A glycine sits in a loop at the heart of this site. With no side chain to cover it, it leaves a stretch of backbone open to an approaching binder. The loop belongs to our target, the ribosome maturation factor RimM.

Here is the target's sequence: MNKERIKVGKIVTTHGIKGEVKVVPLTDFEERFNRGEKLYINNKLYIIEKSRFHKQQFCIKFTGYDDINKVSHLVNQFLEINKSDIKNLPKDRFYFFQLEGCNVYTSTGEFLGVLTSVKRTGSNDVYIVKGEREFLIPALKKVVTKVDVDNKRIVITPMEGMLD

We begin with this 84-residue minibinder: SYLEKQGVLSFYFNLEHEKLKANGQIKEAIELAKFLIEKNKKLIKEAKKDPEEYEEEIESFEQHLEFYKKEKKKLIKQYKENNQ

Structure prediction before any mutation:
């Protein structure tokens, strides 16, 4: 079944008492959370009034939501966009849902496993790939040489020692 | 860290406080507010030992401290008026 909405973040807690929330992004396209951007939570539209990035999370305030009691019910909910609002991302940018489930191969054709999650770090995203064992693949251009989300295929060219 | 985890717990304490008020448990809401005032005072003191690292947490704890000071006053007044 095709969903009309795509998850782009998760509200994990409140911040302060003035209506701010902490959001874990589910995309490396950070401009999604800029001031003025529109997002859905439980089929209701919210507009970002302010956002700031700190310690791998966004702190977001929605227009019209000025106290903790107006946003507490949003905790553990997802921020979503319409599938029709997914436009071509800039080159090399993906939503994490596009990457999850992709089969991961080396440039010589060896199957490493399936990408199960993407972890944001202070420097680069890390792909968690689960096959016979777990691989932690830094999402560097020199390492991740092809991403074909339509065919669920990712090709990596590992640097020496990366796969141990 | 401990202080970051305490920031997350603020959400749950606020939920509990709102639940007590909604249930009409005004005495319990007053006591929780008193506890949260003291808790946030201690958290602010601890966080200020490294204020550059915990700037965001300090901001949140200070907002909660002021909020529960106001809530306590309001609820005590309400309780006295309802029990005259």
């Amino acid at each position: 079944m095709n969903k009309e909405r795509i998850k782009v973040g998760k509200i994990v807690t409140t911040h302060g008492i003035k209506g701010e929330v902490k959001v874990v992004p589910l995309t490396d396209f950070e401009e999604r959370f800029n001031r003025g951007e529109k997002l859905y939570i439980n089929n209701k539209l919210y507009i970002i009034e302010k956002s700031r990035f700190h310690k791998q999370q966004f702190c977001i305030k929605f227009t019209g939501y000025d106290d903790i009691n107006k946003v507490s019910h949003l905790v553990n909910q997802f921020l979503e966009i319409n599938k029709s609002d997914i436009k071509n991302l800039p080159k090399d940018r993906f939503y994490f849902f596009q990457l999850e489930g992709c089969n991961v191969y080396t440039s010589t054709g060896e199957f490493l496993g399936v990408l199960t999650s993407v972890k944001r770090t202070g420097s680069n995203d890390v792909y968690i790939v689960k096959g016979e064992r777990e691989f932690l693949i830094p999402a560097l251009k020199k390492v991740v040489t092809k991403v074909d989300v339509d065919n669920k295929r990712i090709v990596i060219t590992p640097m020496e020692g990366m796969l141990d | 860290s401990y202080l970051e985890k305490q920031g997350v717990l603020s959400f749950y304490f606020n939920l509990e406080h709102e639940k007590l008020k909604a249930n009409g448990q005004i005495k319990e809401a007053i006591e929780l507010a008193k506890f949260l005032i003291e808790k946030n005072k201690k958290l602010i003191k601890e966080a200020k030992k490294d204020p550059e690292e915990y700037e965001e947490e300090i901001e949140s704890f200070e907002q909660h401290l002021e909020f529960y000071k106001k809530e306590k006053k309001k609820l005590i007044k309400q309780y006295k008026e309802n029990n005259q």

All the structures and binding effects I describe are predicted by computation, and none is measured. The binder's third helix lies over that glycine, the target's Gly16, while its first helix reaches the target's Thr13, Thr14 and the region from Ile68 to Val75. We compare each mutant with the parent, meaning the best design so far.

## Gln63Met

The binder's Gln63, in helix 3, rests against the target's Gly16 and Lys18 and hydrogen-bonds to the backbone of Ile17. With methionine here, predicted binding is sharply reduced, and the binder has no reliable placement. Methionine has similar reach but lacks the polar amide, so the lost hydrogen bond is a likely cause.

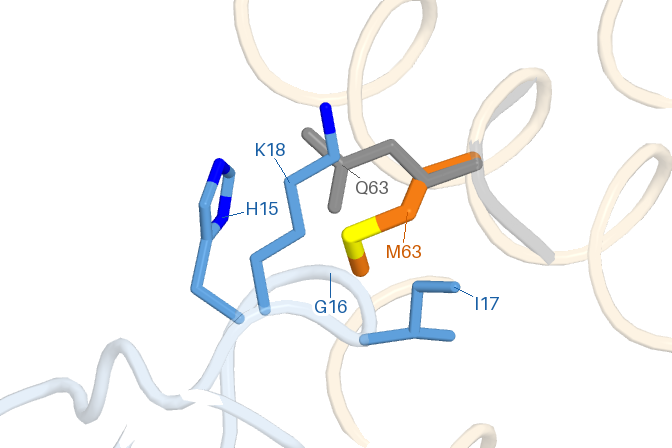
Gln63Met laid onto the parent's pose, with the old side chain gray, the new one orange, and the target's His15, Gly16, Ile17 and Lys18 blue. These views use one predicted model apiece and draw its polar contacts as dashes; the text follows the consensus of the predictions, so the two can differ.

## Glu53Tyr

Glu53, in a binder loop, holds the target's Lys55 through both a salt bridge and a backbone hydrogen bond. The tyrosine mutant is inferior by the score, and its position on the target is uncertain. A neutral ring cannot form that salt bridge, which probably accounts for the loss.

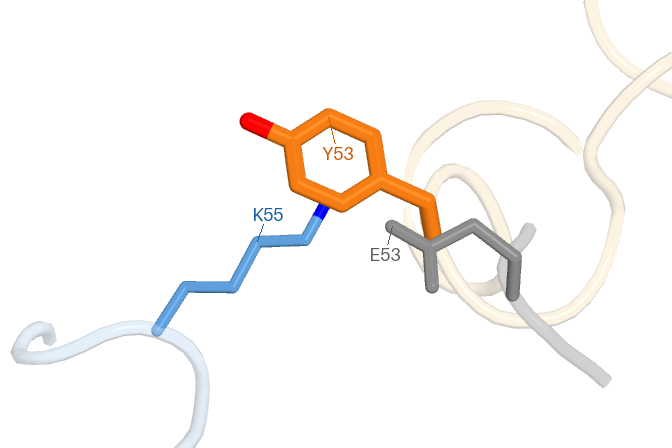
Glu53Tyr beside the target's Lys55.

## Gln63Val

Now valine replaces the binder's Gln63, the residue bonded to the target's Ile17 backbone. The modelled interaction gets weaker. The binder adopts a different pose, with Val63 against the target's Lys10 and Val24. Like methionine, valine has no polar tip, and presumably cannot anchor the helix to the loop.

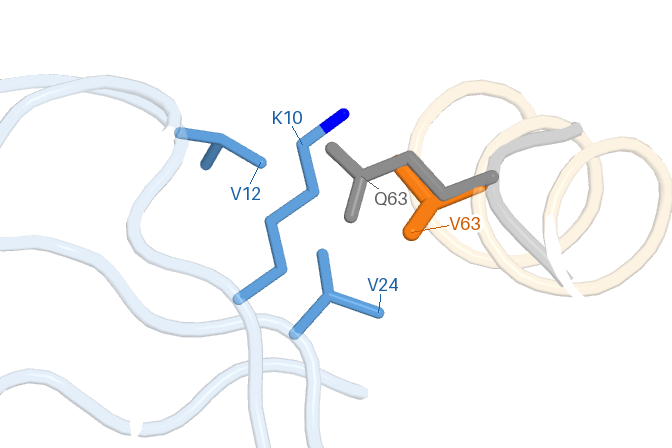
Gln63Val with the parent laid onto the new pose, near the target's Lys10, Val12 and Val24.

## Leu15Gln and Glu57Arg

These mutations lie at the margins: Leu15 in helix 1 only grazes the target's Ser72, and Glu57 in helix 3 just brushes its Lys55. The mutant is expected to be a much weaker binder, and no convincing complex emerges. Arginine might repel Lys55, but such faint contacts do not really explain so large a loss.

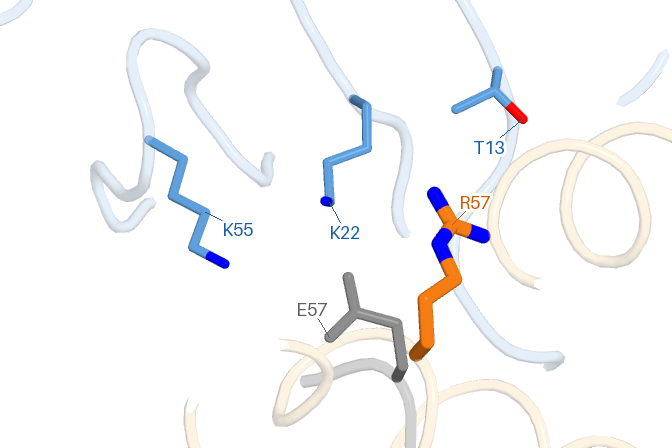
Glu57Arg with the target's Thr13, Lys22 and Lys55.

## Glu18Asp

Glu18, in helix 1, lies against the target's Asn69 and hydrogen-bonds to it. Aspartate keeps the charge and is one carbon shorter. This mutant is far inferior by the score, with no dependable pose. Shorter reach may matter, as may aspartate's poorer fit in a helix.

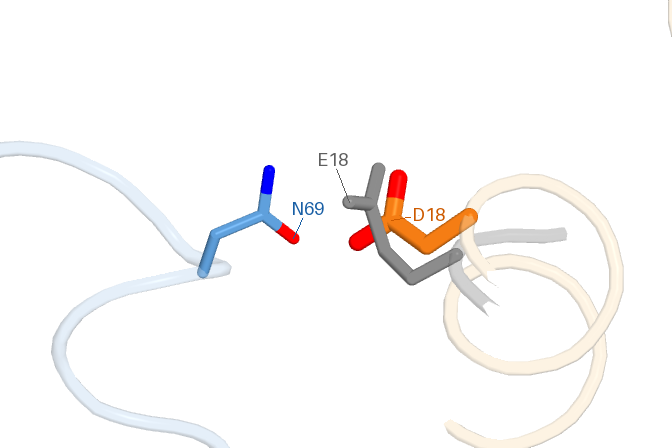
Glu18Asp next to the target's Asn69.

## Glu56Lys and Ser60Asp

In helix 3, Glu56 forms a salt bridge with the target's Arg52 and touches His54, while Ser60 hydrogen-bonds to the target's Gly16 backbone. When they become lysine and aspartate, the modelled interaction gets much weaker, and the binder cannot be placed with confidence. Lysine would face a positive arginine, and aspartate would press a charge against the loop. Either could be responsible.

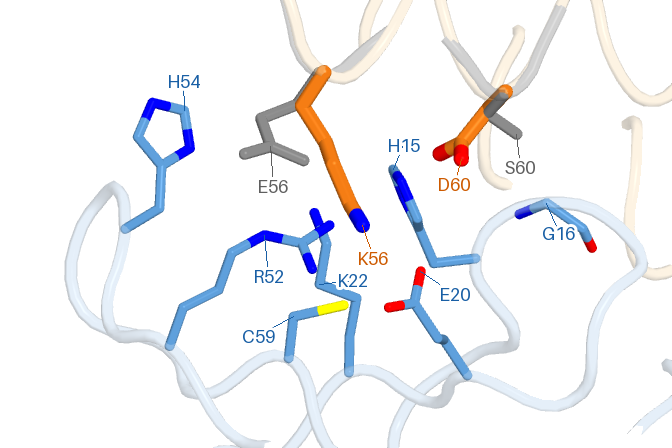
Glu56Lys and Ser60Asp laid onto the parent's pose, with target residues including Gly16, Glu20, Arg52 and His54.

## Gln63Glu

Glutamate adds a charge while preserving the shape of the binder's Gln63, which meets the target's Gly16, Ile17 and Lys18. Predicted binding is essentially unchanged. The same contacts remain, including the hydrogen bond to the Ile17 backbone. This suggests that the position needs a hydrogen-bond acceptor at this particular reach. With nothing gained, the starting design remains the parent.

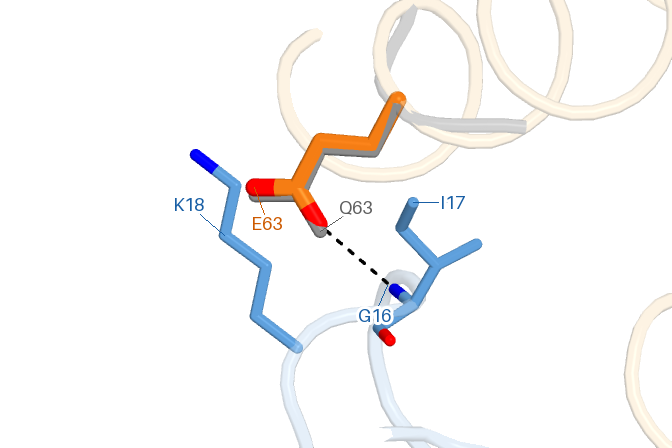
Gln63Glu with the target's Gly16, Ile17 and Lys18.

## His64Phe

One residue along, the binder's His64 lies on the target's Gly16 and Ile17. With phenylalanine in its place, predicted binding is improved. The new ring keeps both contacts and also reaches the target's Ile68. A larger, nonpolar ring plausibly suits two isoleucines better than polar histidine does. This mutant becomes the parent.

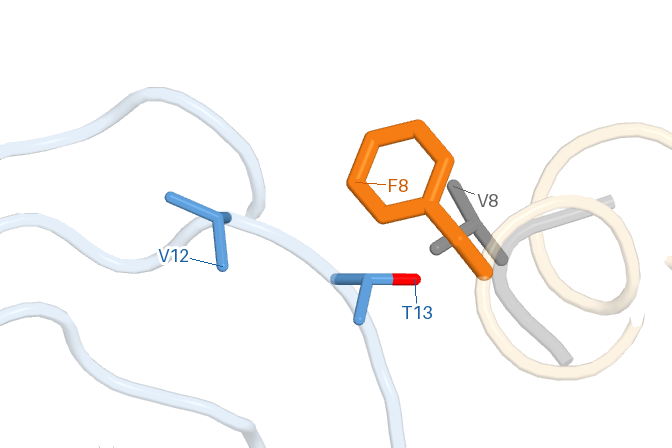
Val8Phebeside the target's Val12 and Thr13.

## Val8Phe and Leu15Tyr

This mutant comes just before His64Phe in the run, so its parent is still the starting design. In helix 1, Val8 sits against the target's Thr13, and Leu15 skims its Ser72. With aromatic rings at both positions, the mutant is expected to be a weaker binder, and its pose is unresolved. Either ring might crowd the surface. Neither is kept, and only His64Phe goes forward.

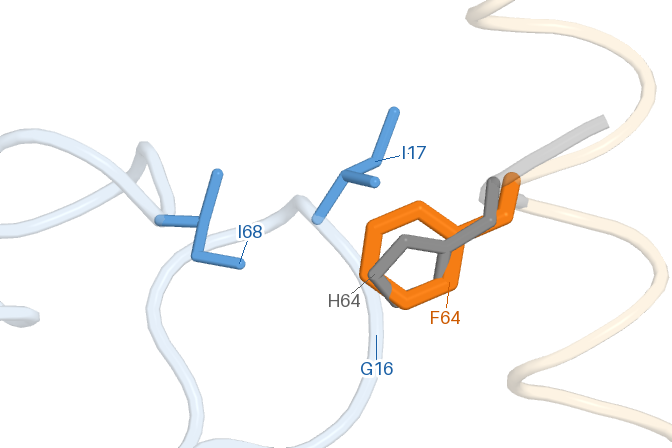
His64Phe with the target's Gly16, Ile17 and Ile68.

## Glu18Gln

In the Phe64 parent, the binder's Glu18 leans on the target's Asn69. Glutamine removes the charge and keeps the length. The mutant is about level by the score, and Gln18 touches the same residue. Charge therefore seems unimportant here, so aspartate's trouble more likely lies in its geometry. The parent keeps Glu18.

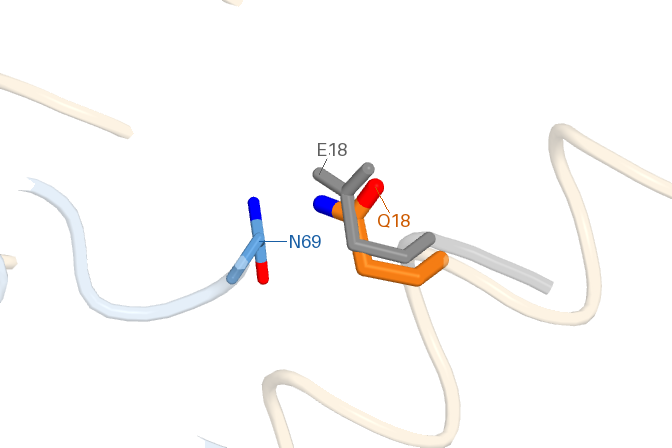
Glu18Gln beside the target's Asn69.

## Glu4Leu and Glu57Asp

Glu4, early in helix 1, makes a salt bridge with the target's Lys55, which the binder's Glu57 only brushes. With leucine and aspartate at these positions, predicted binding is greatly reduced, and no trustworthy pose is found. Losing the salt bridge is a plausible cause, although we cannot separate it from the shortening of residue 57.

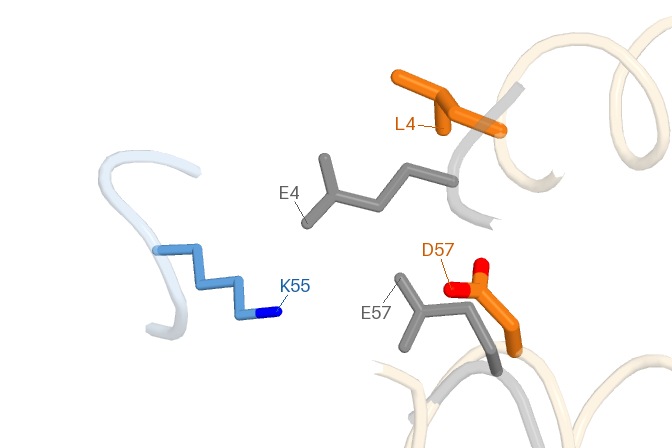
Glu4Leu and Glu57Asp around the target's Lys55.

## Glu55Pro and Glu56Met

Near the start of helix 3, Glu55 has no lasting contact with the target, while Glu56 pairs with the target's Arg52 and touches His54. With proline and methionine, the modelled interaction gets stronger. Pro55 now meets His54, and Met56 nestles among the target's His15, Arg52, His54 and Cys59. Broader packing may outweigh the lost salt bridge, and proline is often comfortable in a helix's first turn. Methionine also avoids the positive charge of the lysine tried earlier. The gain belongs to the pair, and both are carried forward.

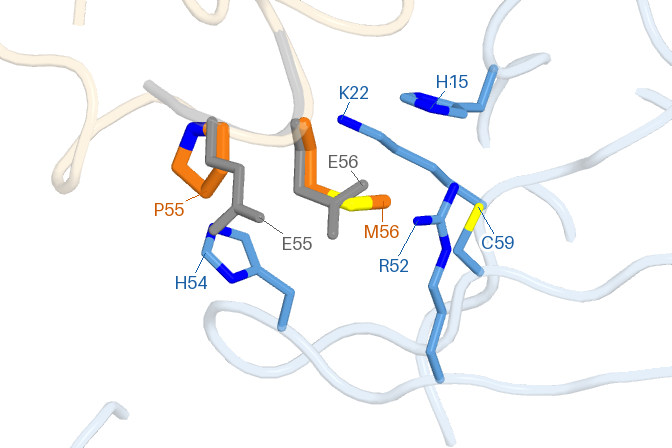
Glu55Pro and Glu56Met with the target's His15, Lys22, Arg52, His54 and Cys59.

## Glu53Gln and Gln63Asn

One mutation neutralizes the binder's Glu53, partner of the target's Lys55. The other shortens Gln63, which reaches the target's Ile17 backbone. The mutant is far inferior by the score and has no well-defined pose. Both changes look conservative, but one removes a salt bridge and the other may leave the amide short of its partner.

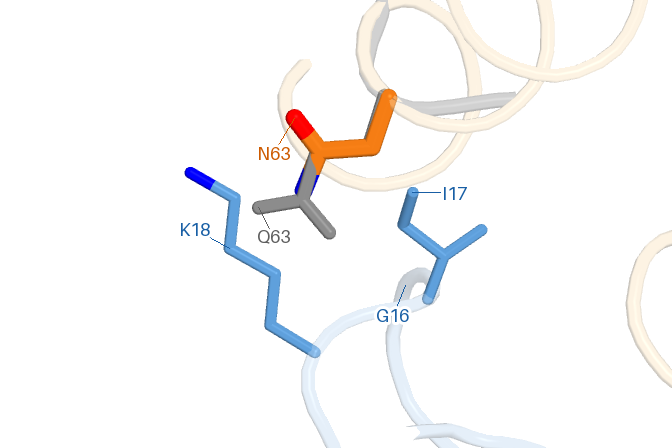
Gln63Asn laid onto the parent's pose, by the target's Gly16, Ile17 and Lys18.

## Phe11Arg and Asn14Trp

In helix 1, Phe11 covers the target's Thr14, Ser72 and Val75, while Asn14 touches the target's Ile68 and hydrogen-bonds to Asn69. With arginine and tryptophan, the mutant is expected to be a stronger binder. Arg11 still lies along Thr14 and Val75, and adds hydrogen bonds to the side chain and backbone of Ser72. Trp14 spreads over Ile68, Asn69 and Ser72, while the binder's Glu18 loses its hold on Asn69. Together, the new bonds and the broad ring apparently more than repay that loss. Both mutations join the parent.

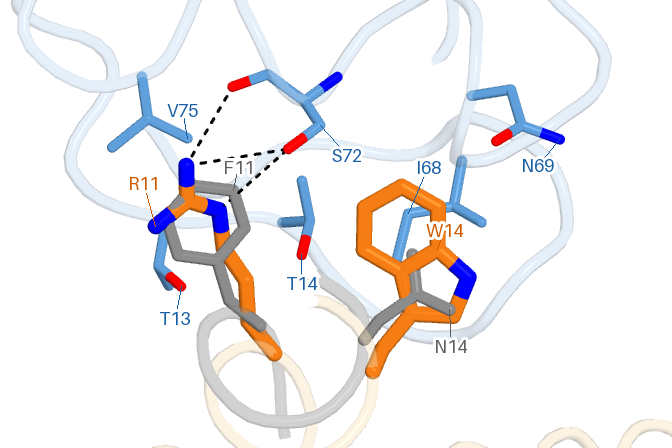
Phe11Arg and Asn14Trp with the target's Thr13, Thr14, Ile68, Asn69, Ser72 and Val75.

## Gln63Arg

The binder's Gln63 still bonds to the target's Ile17 backbone and rests on Lys18. With arginine there, the modelled interaction gets much weaker, and no credible complex forms. Arginine's side chain is longer, cannot accept a hydrogen bond and would bring positive charge near Lys18, any of which could contribute. Glutamine stays.

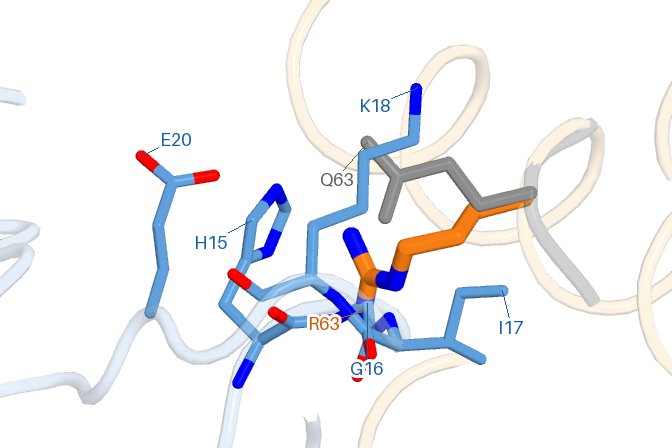
Gln63Arg laid onto the parent's pose, with the target's His15, Gly16, Ile17, Lys18 and Glu20.

## What the target wants

The best design carries Phe11Arg, Asn14Trp, Glu55Pro, Glu56Met and His64Phe. It is far superior to the start by the score, and its interface is confidently predicted.

Its sequence is: SYLEKQGVLSRYFWLEHEKLKANGQIKEAIELAKFLIEKNKKLIKEAKKDPEEYPMEIESFEQFLEFYKKEKKKLIKQYKENNQ

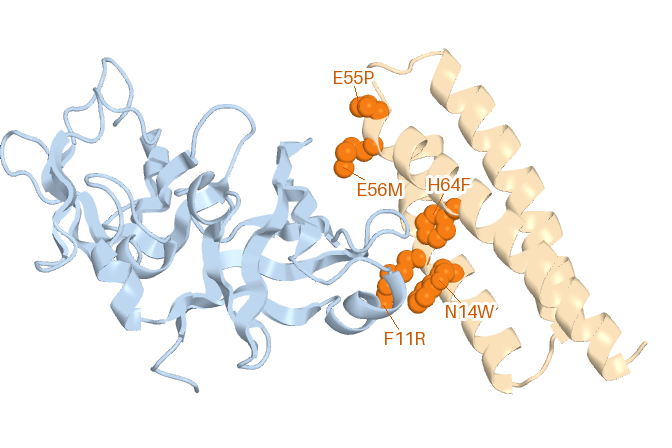
The whole final complex, with the target pale blue, the binder pale orange and the side chains that differ from the start as orange spheres.

At the centre, the predictions favor glutamine or glutamate at binder position 63, bonded to the target's Ile17 backbone. Beside it they favor a nonpolar ring at 64 that spans the target's Ile17 and Ile68, with the binder's Phe67 also resting on Ile17.

On one flank they favor the binder's Pro55 and Met56 together, against the patch around the target's His54. On the other they favor Arg11 and Trp14 together, around the target's Ser72. Acidic residues at binder positions 4 and 53 appear worth keeping for the target's Lys55, and the binder's Glu59, never varied, retains a salt bridge to Arg52.

The predictions argue against nonpolar or positive residues at binder position 63, aspartate at 18 and tyrosine at 53. Less certainly, because the mutations come in pairs, they also discourage a shorter amide at 63, positive charge at 56 or 57, aspartate at 60, and bulky rings at 8 and 15.